User: The target is a low specificity phosphatase.

Target sequence: MIVVNANEIKKPKVFIMDVDGILTDGSFYYTIEGKVMKKFGADDNDALSLLKPYINIIFVTGDKKGFPISKKRIVDDMHMKLELVSTIKRIDWIKQYYDPEEVIYMGDGIFDHYVMREVGYSISVSNGDNNAKMYADYVTQRNGGSRAVAEACMHILEKFFEKFDPEKLPTEKINVRRDWTV

Starting minibinder: GYTADQVQDMREETSRLGKRLRRALEKSTDGGERRELKAMIEALDPIMMRIHQLEEEVRAANAARAARQ

Here is the predicted structure of the unmutated complex.
Amino acid sequence: MIVVNANEIKKPKVFIMDVDGILTDGSFYYTIEGKVMKKFGADDNDALSLLKPYINIIFVTGDKKGFPISKKRIVDDMHMKLELVSTIKRIDWIKQYYDPEEVIYMGDGIFDHYVMREVGYSISVSNGDNNAKMYADYVTQRNGGSRAVAEACMHILEKFFEKFDPEKLPTEKINVRRDWTV
Amino acid sequence: GYTADQVQDMREETSRLGKRLRRALEKSTDGGERRELKAMIEALDPIMMRIHQLEEEVRAANAARAARQ
């Protein structure tokens, strides 16, 4: 059996990432009424906008009670896809719709290594669980909630698509709208 | 010492091998072959632990170098 080196990696078709601990630092703000706020970081949506022309982007979350908060940010404001899928069931959900070898997965939690060990390329974050980091193909230097997703987007562009050129204004590749948000 | 890129290459190659072995295990029905595949998958754990340690060492060295500048 010949082991194929890294420069023969399949081109990915979908980037699937968790929300809590990836787009956020994993914190929840609670009152007696339950989960009331989540904190989202800057730059991530801008970087996702650069990546969006190259690959399908899907967020997944197991947080049913916090889903309306995440939906407001991700679906309503960022215009991206969000699915409610528990981490335990996530690899089986992925396999229903995608070839795992064509998936980039980004996760941080104690159960995410089950997904990371099966997908074509996996990413974890600096402040993630040790198992997620040990089984990821790439671990960001930035923390979840603090530009880790922006870093991941730049990494994905360079590795699989077209490296971002900071000398070129990307206005023709990005649809800048009045309701655009960071 | 190793560069950040060299350690990243080690991580990716090791992770890719683990994924290939796990796929082979899923398809295997022979008890001897399954036992061999499981042993090879388990042997990757200490390698990944050492790669993780190397990454921490490289990051610490780079941070120290940047702090002096």

All structures and binding effects here are computed estimates, with no experimental test behind them.

The first round makes two swaps in the binder, K38L and D45E. Is the variant better, worse or a tie?

Advisor: A predicted tie. Binder position 38 has no steady target contact as lysine or leucine, and either acid at 45 only grazes target M134 and Y135. Binder R16 picks up a contact with target I9, to no evident benefit. The starting design remains the parent sequence, meaning the best so far.

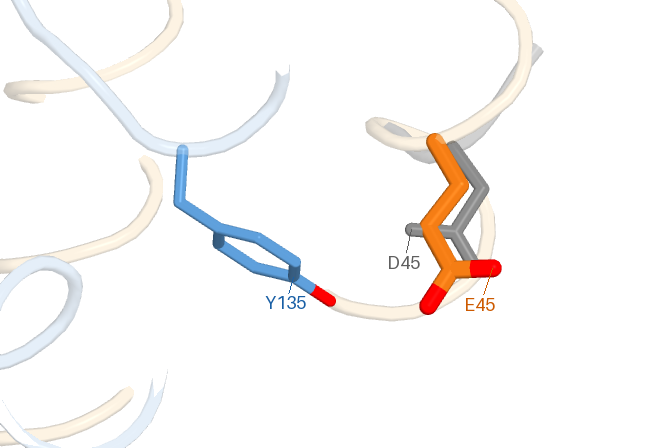
D45E near target Y135, with the old side chain gray, the new one orange and target residues blue. In every panel, a dashed line is a polar contact in that particular model; a bond that most other predictions lack is treated as absent in the text.

User: Which way does affinity move with E12K?

Advisor: Downward, by prediction. Binder E12, in the first helix, forms a salt bridge with target K159 and a hydrogen bond with Y121. The lysine variant cannot be placed reliably, plausibly because it puts a positive charge beside another. E12 stays.

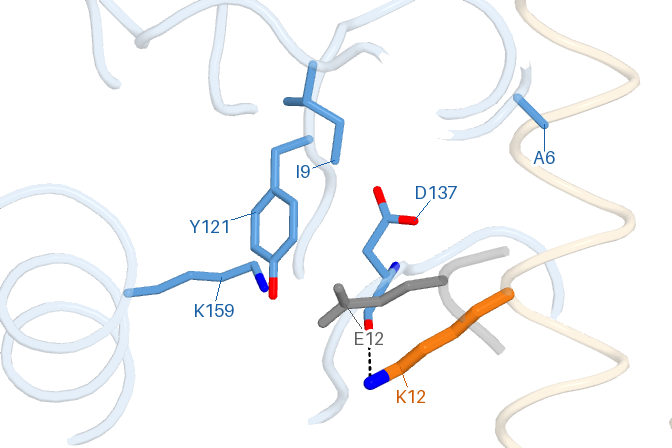
E12K with target Y121, D137 and K159.

User: What does E26S do to the strength of the complex?

Advisor: Nothing notable is predicted. Binder E26 pairs with target K95 but also lies near the negative E118. Serine engages neither, so losing an attraction and a repulsion together may even out. The parent sequence is unchanged.

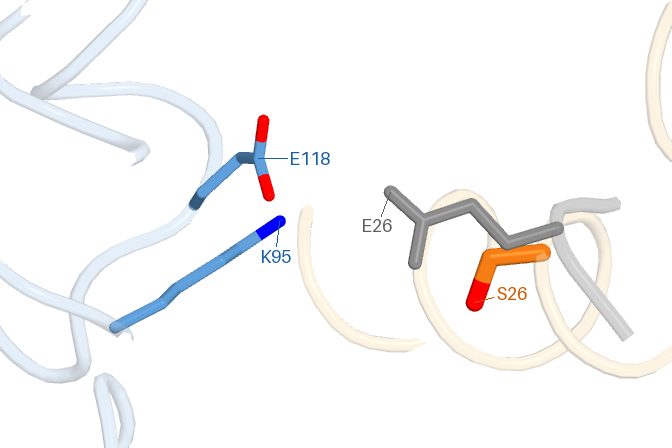
E26S with target K95 and E118.

User: Is R59Q affinity-enhancing, affinity-reducing or affinity-neutral?

Advisor: Affinity-neutral, as modelled. Binder R59, in the second helix, rests against target Q141, while glutamine only brushes it. The arginine's contact seems to contribute little, and the swap is not kept.

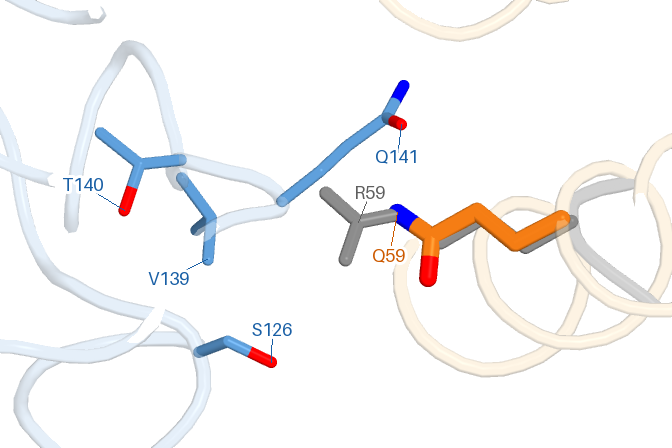
R59Q with target S126, T140 and Q141.

User: How would you tag E13D against the parent sequence?

Advisor: Better, in the predictions. Neither acid at binder position 13 makes steady contact with the target, so there is no direct explanation. The gains appear on the second helix: binder M48 meets target Y135, binder H52 meets target K133, and binder R59 hydrogen-bonds to the backbone of target T140. The shorter side chain may let the binder settle differently. E13D is carried forward.

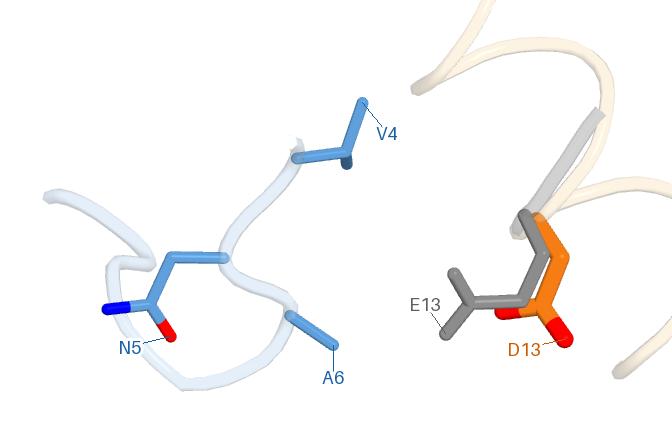
E13D with target V4, N5 and A6.

User: In which direction does Q8A take affinity?

Advisor: Nowhere; computed affinity stays put. Alanine gives up binder Q8's hydrogen bond to the backbone of target D137, and binder E12 loses its bond to target Y121. New contacts from binder R11, S15 and R16, to target V139, D137 and G120 respectively, may compensate. The parent sequence keeps Q8.

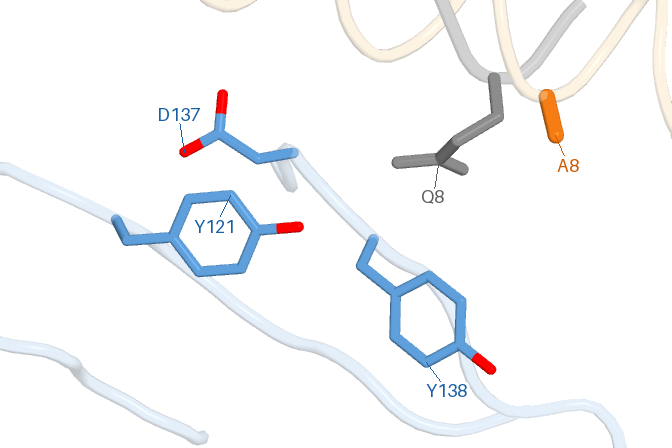
Q8A with target Y121, D137 and Y138.

User: What do K19W and D45Y together do to the complex?

Advisor: They are predicted to weaken it greatly. Binder K19 lies against target R117 and V119, hydrogen-bonds to the V119 backbone and forms a salt bridge with D137. Binder D45 hydrogen-bonds to target Y135 in this parent sequence. With both aromatics, no dependable binding arrangement emerges. Losing the lysine's network is a likely cause, but this round cannot separate the swaps, and both are dropped.

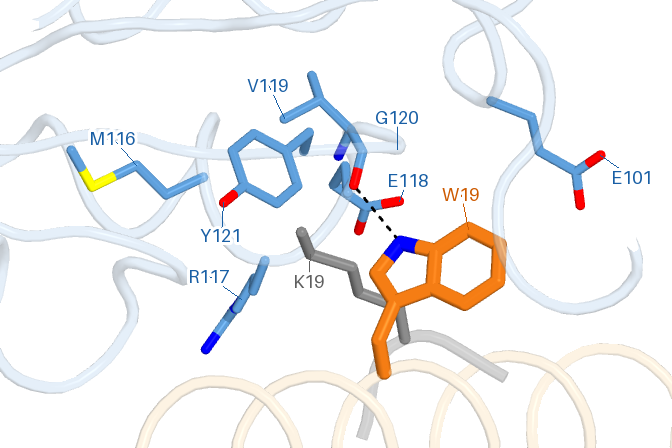
K19W with target R117, E118 and V119.

User: How would you categorise K19E alone?

Advisor: Strongly affinity-reducing, by prediction, and again the binder's placement is uncertain. Lysine offers a positive charge to target D137 and a hydrogen bond donor to a backbone carbonyl. Glutamate supplies neither and would probably repel the aspartate. K19 is retained.

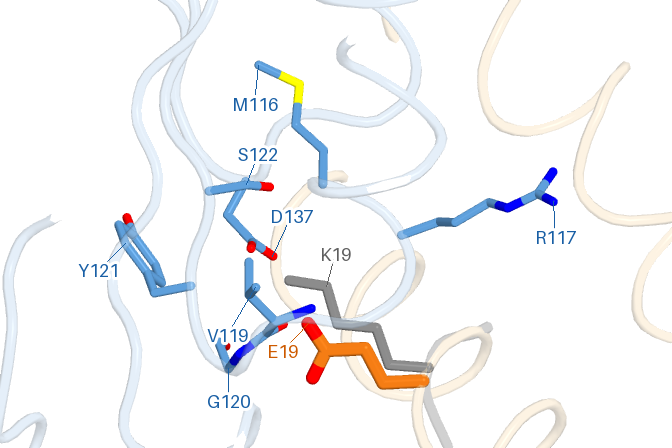
K19E, overlaid on the parent sequence's pose, with target R117, V119 and D137.

User: Better, worse or a tie for R16Q?

Advisor: Far better, as modelled. Binder R16 touches only target I9. Glutamine preserves that contact, fits against target D137, and hydrogen-bonds to both D137 and the G120 backbone. A shorter, neutral amide seems to suit these polar groups better than the long arginine.

Nearby, binder Q8, R11 and S15 gain contacts with target Y138, V139 and D137 respectively. These gains apparently outweigh losing binder E26's salt bridge to target K95 and the contacts of binder D45 and M48 with target Y135. R16Q joins E13D in the parent sequence.

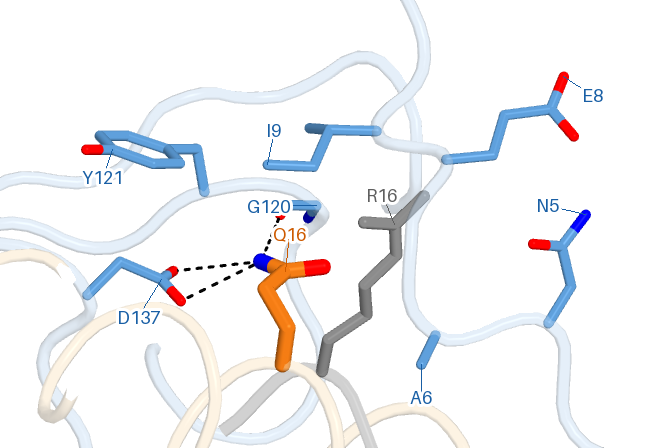
R16Q with target I9, G120 and D137.

User: Where does affinity go with R11F?

Advisor: Sharply downward, in the predictions. Binder R11 hydrogen-bonds to the backbone of target K133 and A136 and lies along A136, D137 and V139. Phenylalanine retains only the V139 contact. Its ring cannot donate hydrogen bonds to backbone carbonyls, which probably explains the drop despite some new contacts from the second helix. R11 stays.

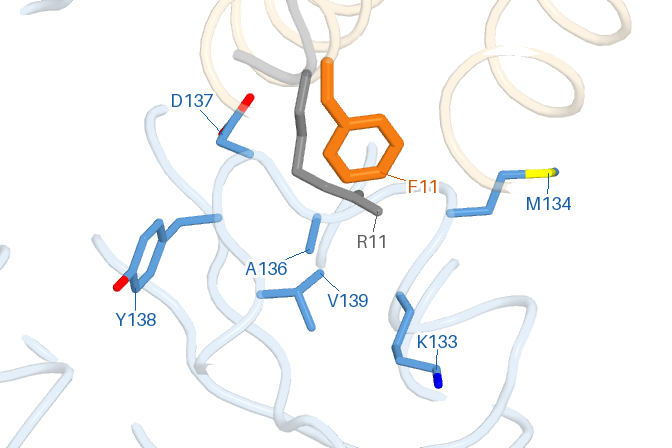
R11F with target K133, A136, D137 and V139.

User: How does E12W affect the strength of the complex?

Advisor: It is expected to weaken it greatly. Tryptophan spreads across target I9, Y121, D137 and K159, but forfeits the glutamate's salt bridge to K159 and hydrogen bond to Y121. Taken with E12K, this suggests that matching the target's charge matters more here than covering its surface. The swap is set aside.

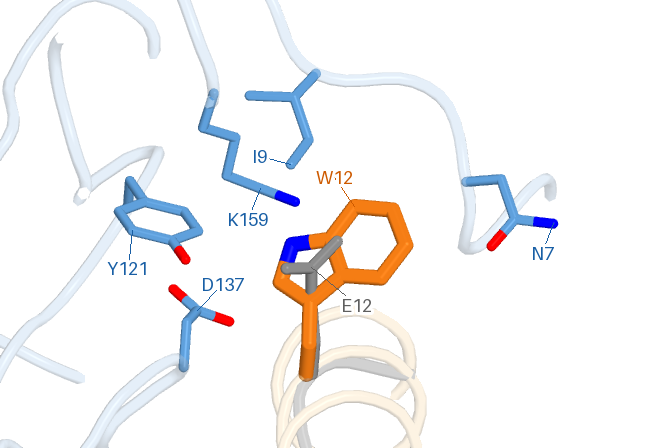
E12W with target I9, Y121, D137 and K159.

User: Which category does Q8F fall into?

Advisor: Affinity-reducing, as computed. Binder Q8 hydrogen-bonds to the backbone of target D137 and leans on Y138, whereas phenylalanine merely skims target Q141. Contacts gained by the second helix do not make up the difference. Alanine lost the same hydrogen bond without penalty in an earlier parent sequence, so the ring's bulk may be the trouble. Q8 remains.

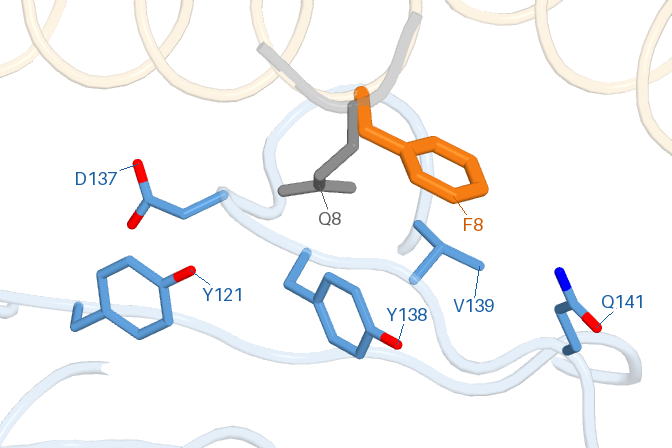
Q8F with target D137, Y138 and Q141.

User: Which tag does R11Y get?

Advisor: Far worse, by prediction, with no trustworthy pose from which to read new contacts. Tyrosine has a hydroxyl, but that apparently cannot replace the charged arginine group that bonds to the backbone of target K133 and A136. Both aromatics fare poorly here, and the parent sequence keeps R11.

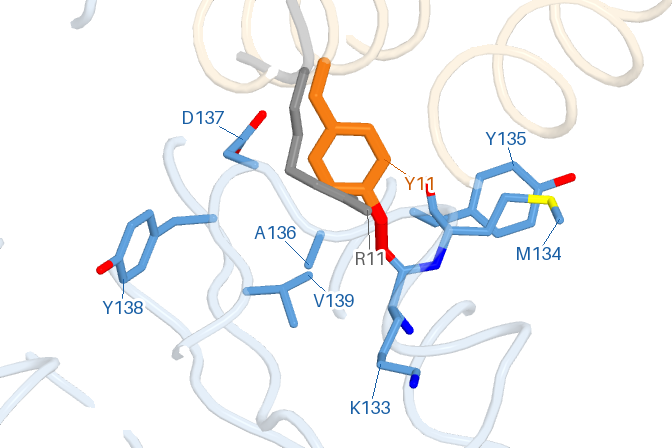
R11Y with target K133, A136, D137 and V139.

User: Which way do R23K and M49R move affinity?

Advisor: Neither way, to judge from the predictions. At binder position 23, lysine maintains the contact with target E101 and adds a salt bridge to it. At 49, arginine lies against target M134 as methionine does, perhaps using the hydrocarbon part of its side chain. The pair seems tolerated but is not carried forward.

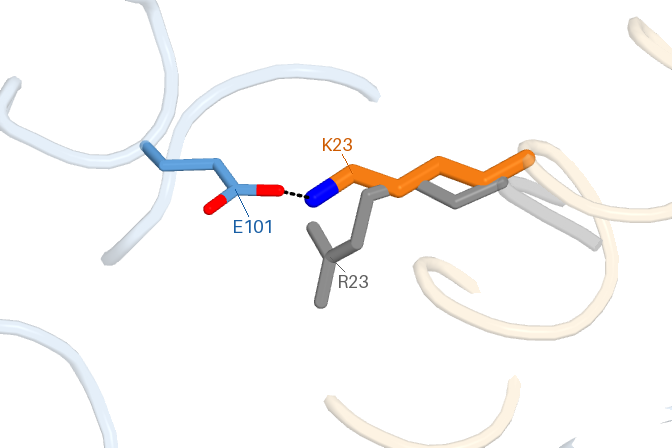
R23K with target E101.

User: What happens to the strength of the complex with L21Q and L37K?

Advisor: Nothing notable, as modelled. Binder L21 grazes target V4 and binder L37 sits against target I2, while neither polar replacement holds a steady contact. Binder R20 also loses touch with target A6. These contacts with the target's N-terminal stretch appear dispensable. The parent sequence stands.

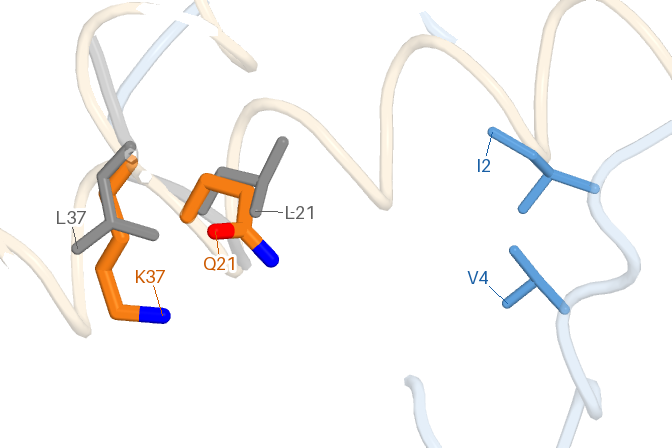
L37K and L21Q with target I2 and V4.

User: How would you classify M40Q with R59W?

Advisor: Affinity-enhancing, by prediction. Binder R59 now only brushes target S126, whereas tryptophan settles against S126, T140 and Q141. Binder position 40 stays marginal, with methionine grazing target I2 and glutamine grazing M1 and I2. Elsewhere, binder H52 regains target K133, and binder K19 loses a hydrogen bond to the backbone of target M116.

The broad ring's added packing is a plausible cause, but neither swap is tested alone, so the credit cannot be assigned. Both enter the parent sequence.

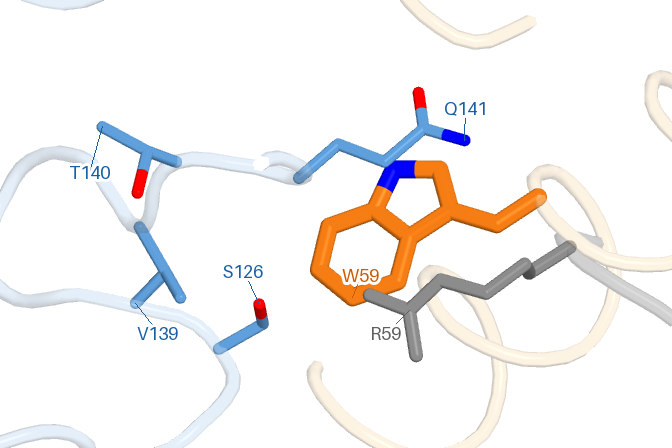
R59W with target S126, T140 and Q141.

User: Is D45Q better, worse or a tie?

Advisor: A computed tie. Binder D45 rests on target M134, and glutamine makes only glancing contact with M134 and Y135. Binder K19 recovers its bond to target M116, while binder R22 parts from target Y135. The negative charge at 45 seems unnecessary, but with no gain, D45 stays.

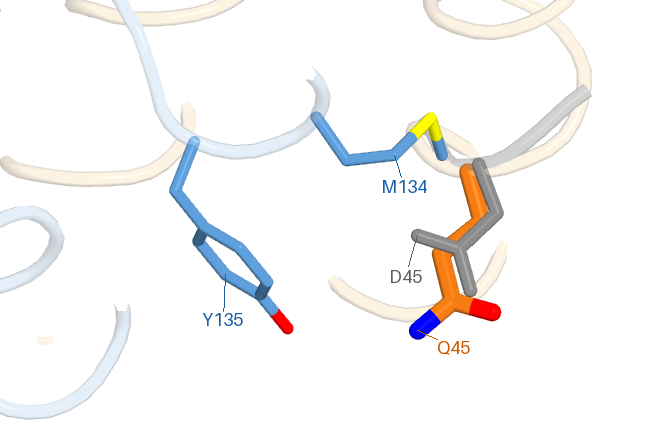
D45Q with target M134 and Y135.

User: Does affinity rise, fall or hold with R20A?

Advisor: It is expected to hold. Binder R20 contacts target V4 and A6, and alanine reaches only A6. Binder Q16 also loses its packing against target D137, but binder E36 gains hydrogen bonds to the backbone of target M1 and I2, which may offset the losses. The swap is not kept.

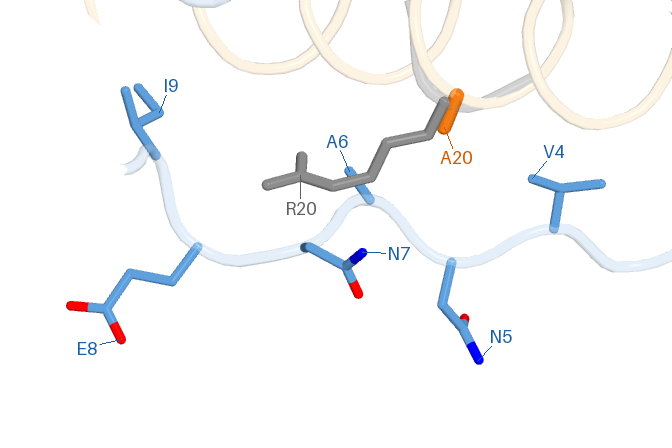
R20A with target V4 and A6.

User: Which design ranks highest overall?

Advisor: The one carrying E13D, R16Q, M40Q and R59W. It is predicted to bind far better than the start, with a confidently modelled interface.

Its sequence is: GYTADQVQDMREDTSQLGKRLRRALEKSTDGGERRELKAQIEALDPIMMRIHQLEEEVWAANAARAARQ

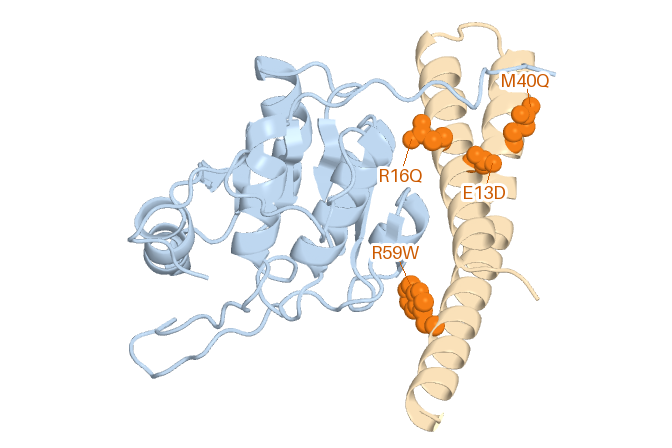
The whole final complex, with the target pale blue, the binder pale orange and side chains that differ from the start as orange spheres.

User: What does this target want from a binder?

Advisor: The predictions favor a polar network from the first helix, centred on target D137. On the binder, that means arginine at 11 for the backbone of target K133 and A136, glutamate at 12 for target Y121 and K159, glutamine at 16 for target G120 and D137, and lysine at 19 for target D137, V119 and S122. Binder S15 also hydrogen-bonds to D137, though no swap tests it. Aspartate is favored over glutamate at binder position 13, apparently indirectly.

On the second helix, binder M48 and M49 cover target M134, and the predictions favor tryptophan at 59, against target S126, T140 and Q141, in combination with glutamine at 40. Binder positions 20, 21, 23, 26, 37, 38, 45 and 49 tolerate the swaps tried.

The changes to avoid are charge reversals at binder positions 12 and 19, and aromatic rings at 8, 11, 12 and probably 19. Along that face, predicted binding appears to depend more on well-placed charges and hydrogen bonds than on bulk.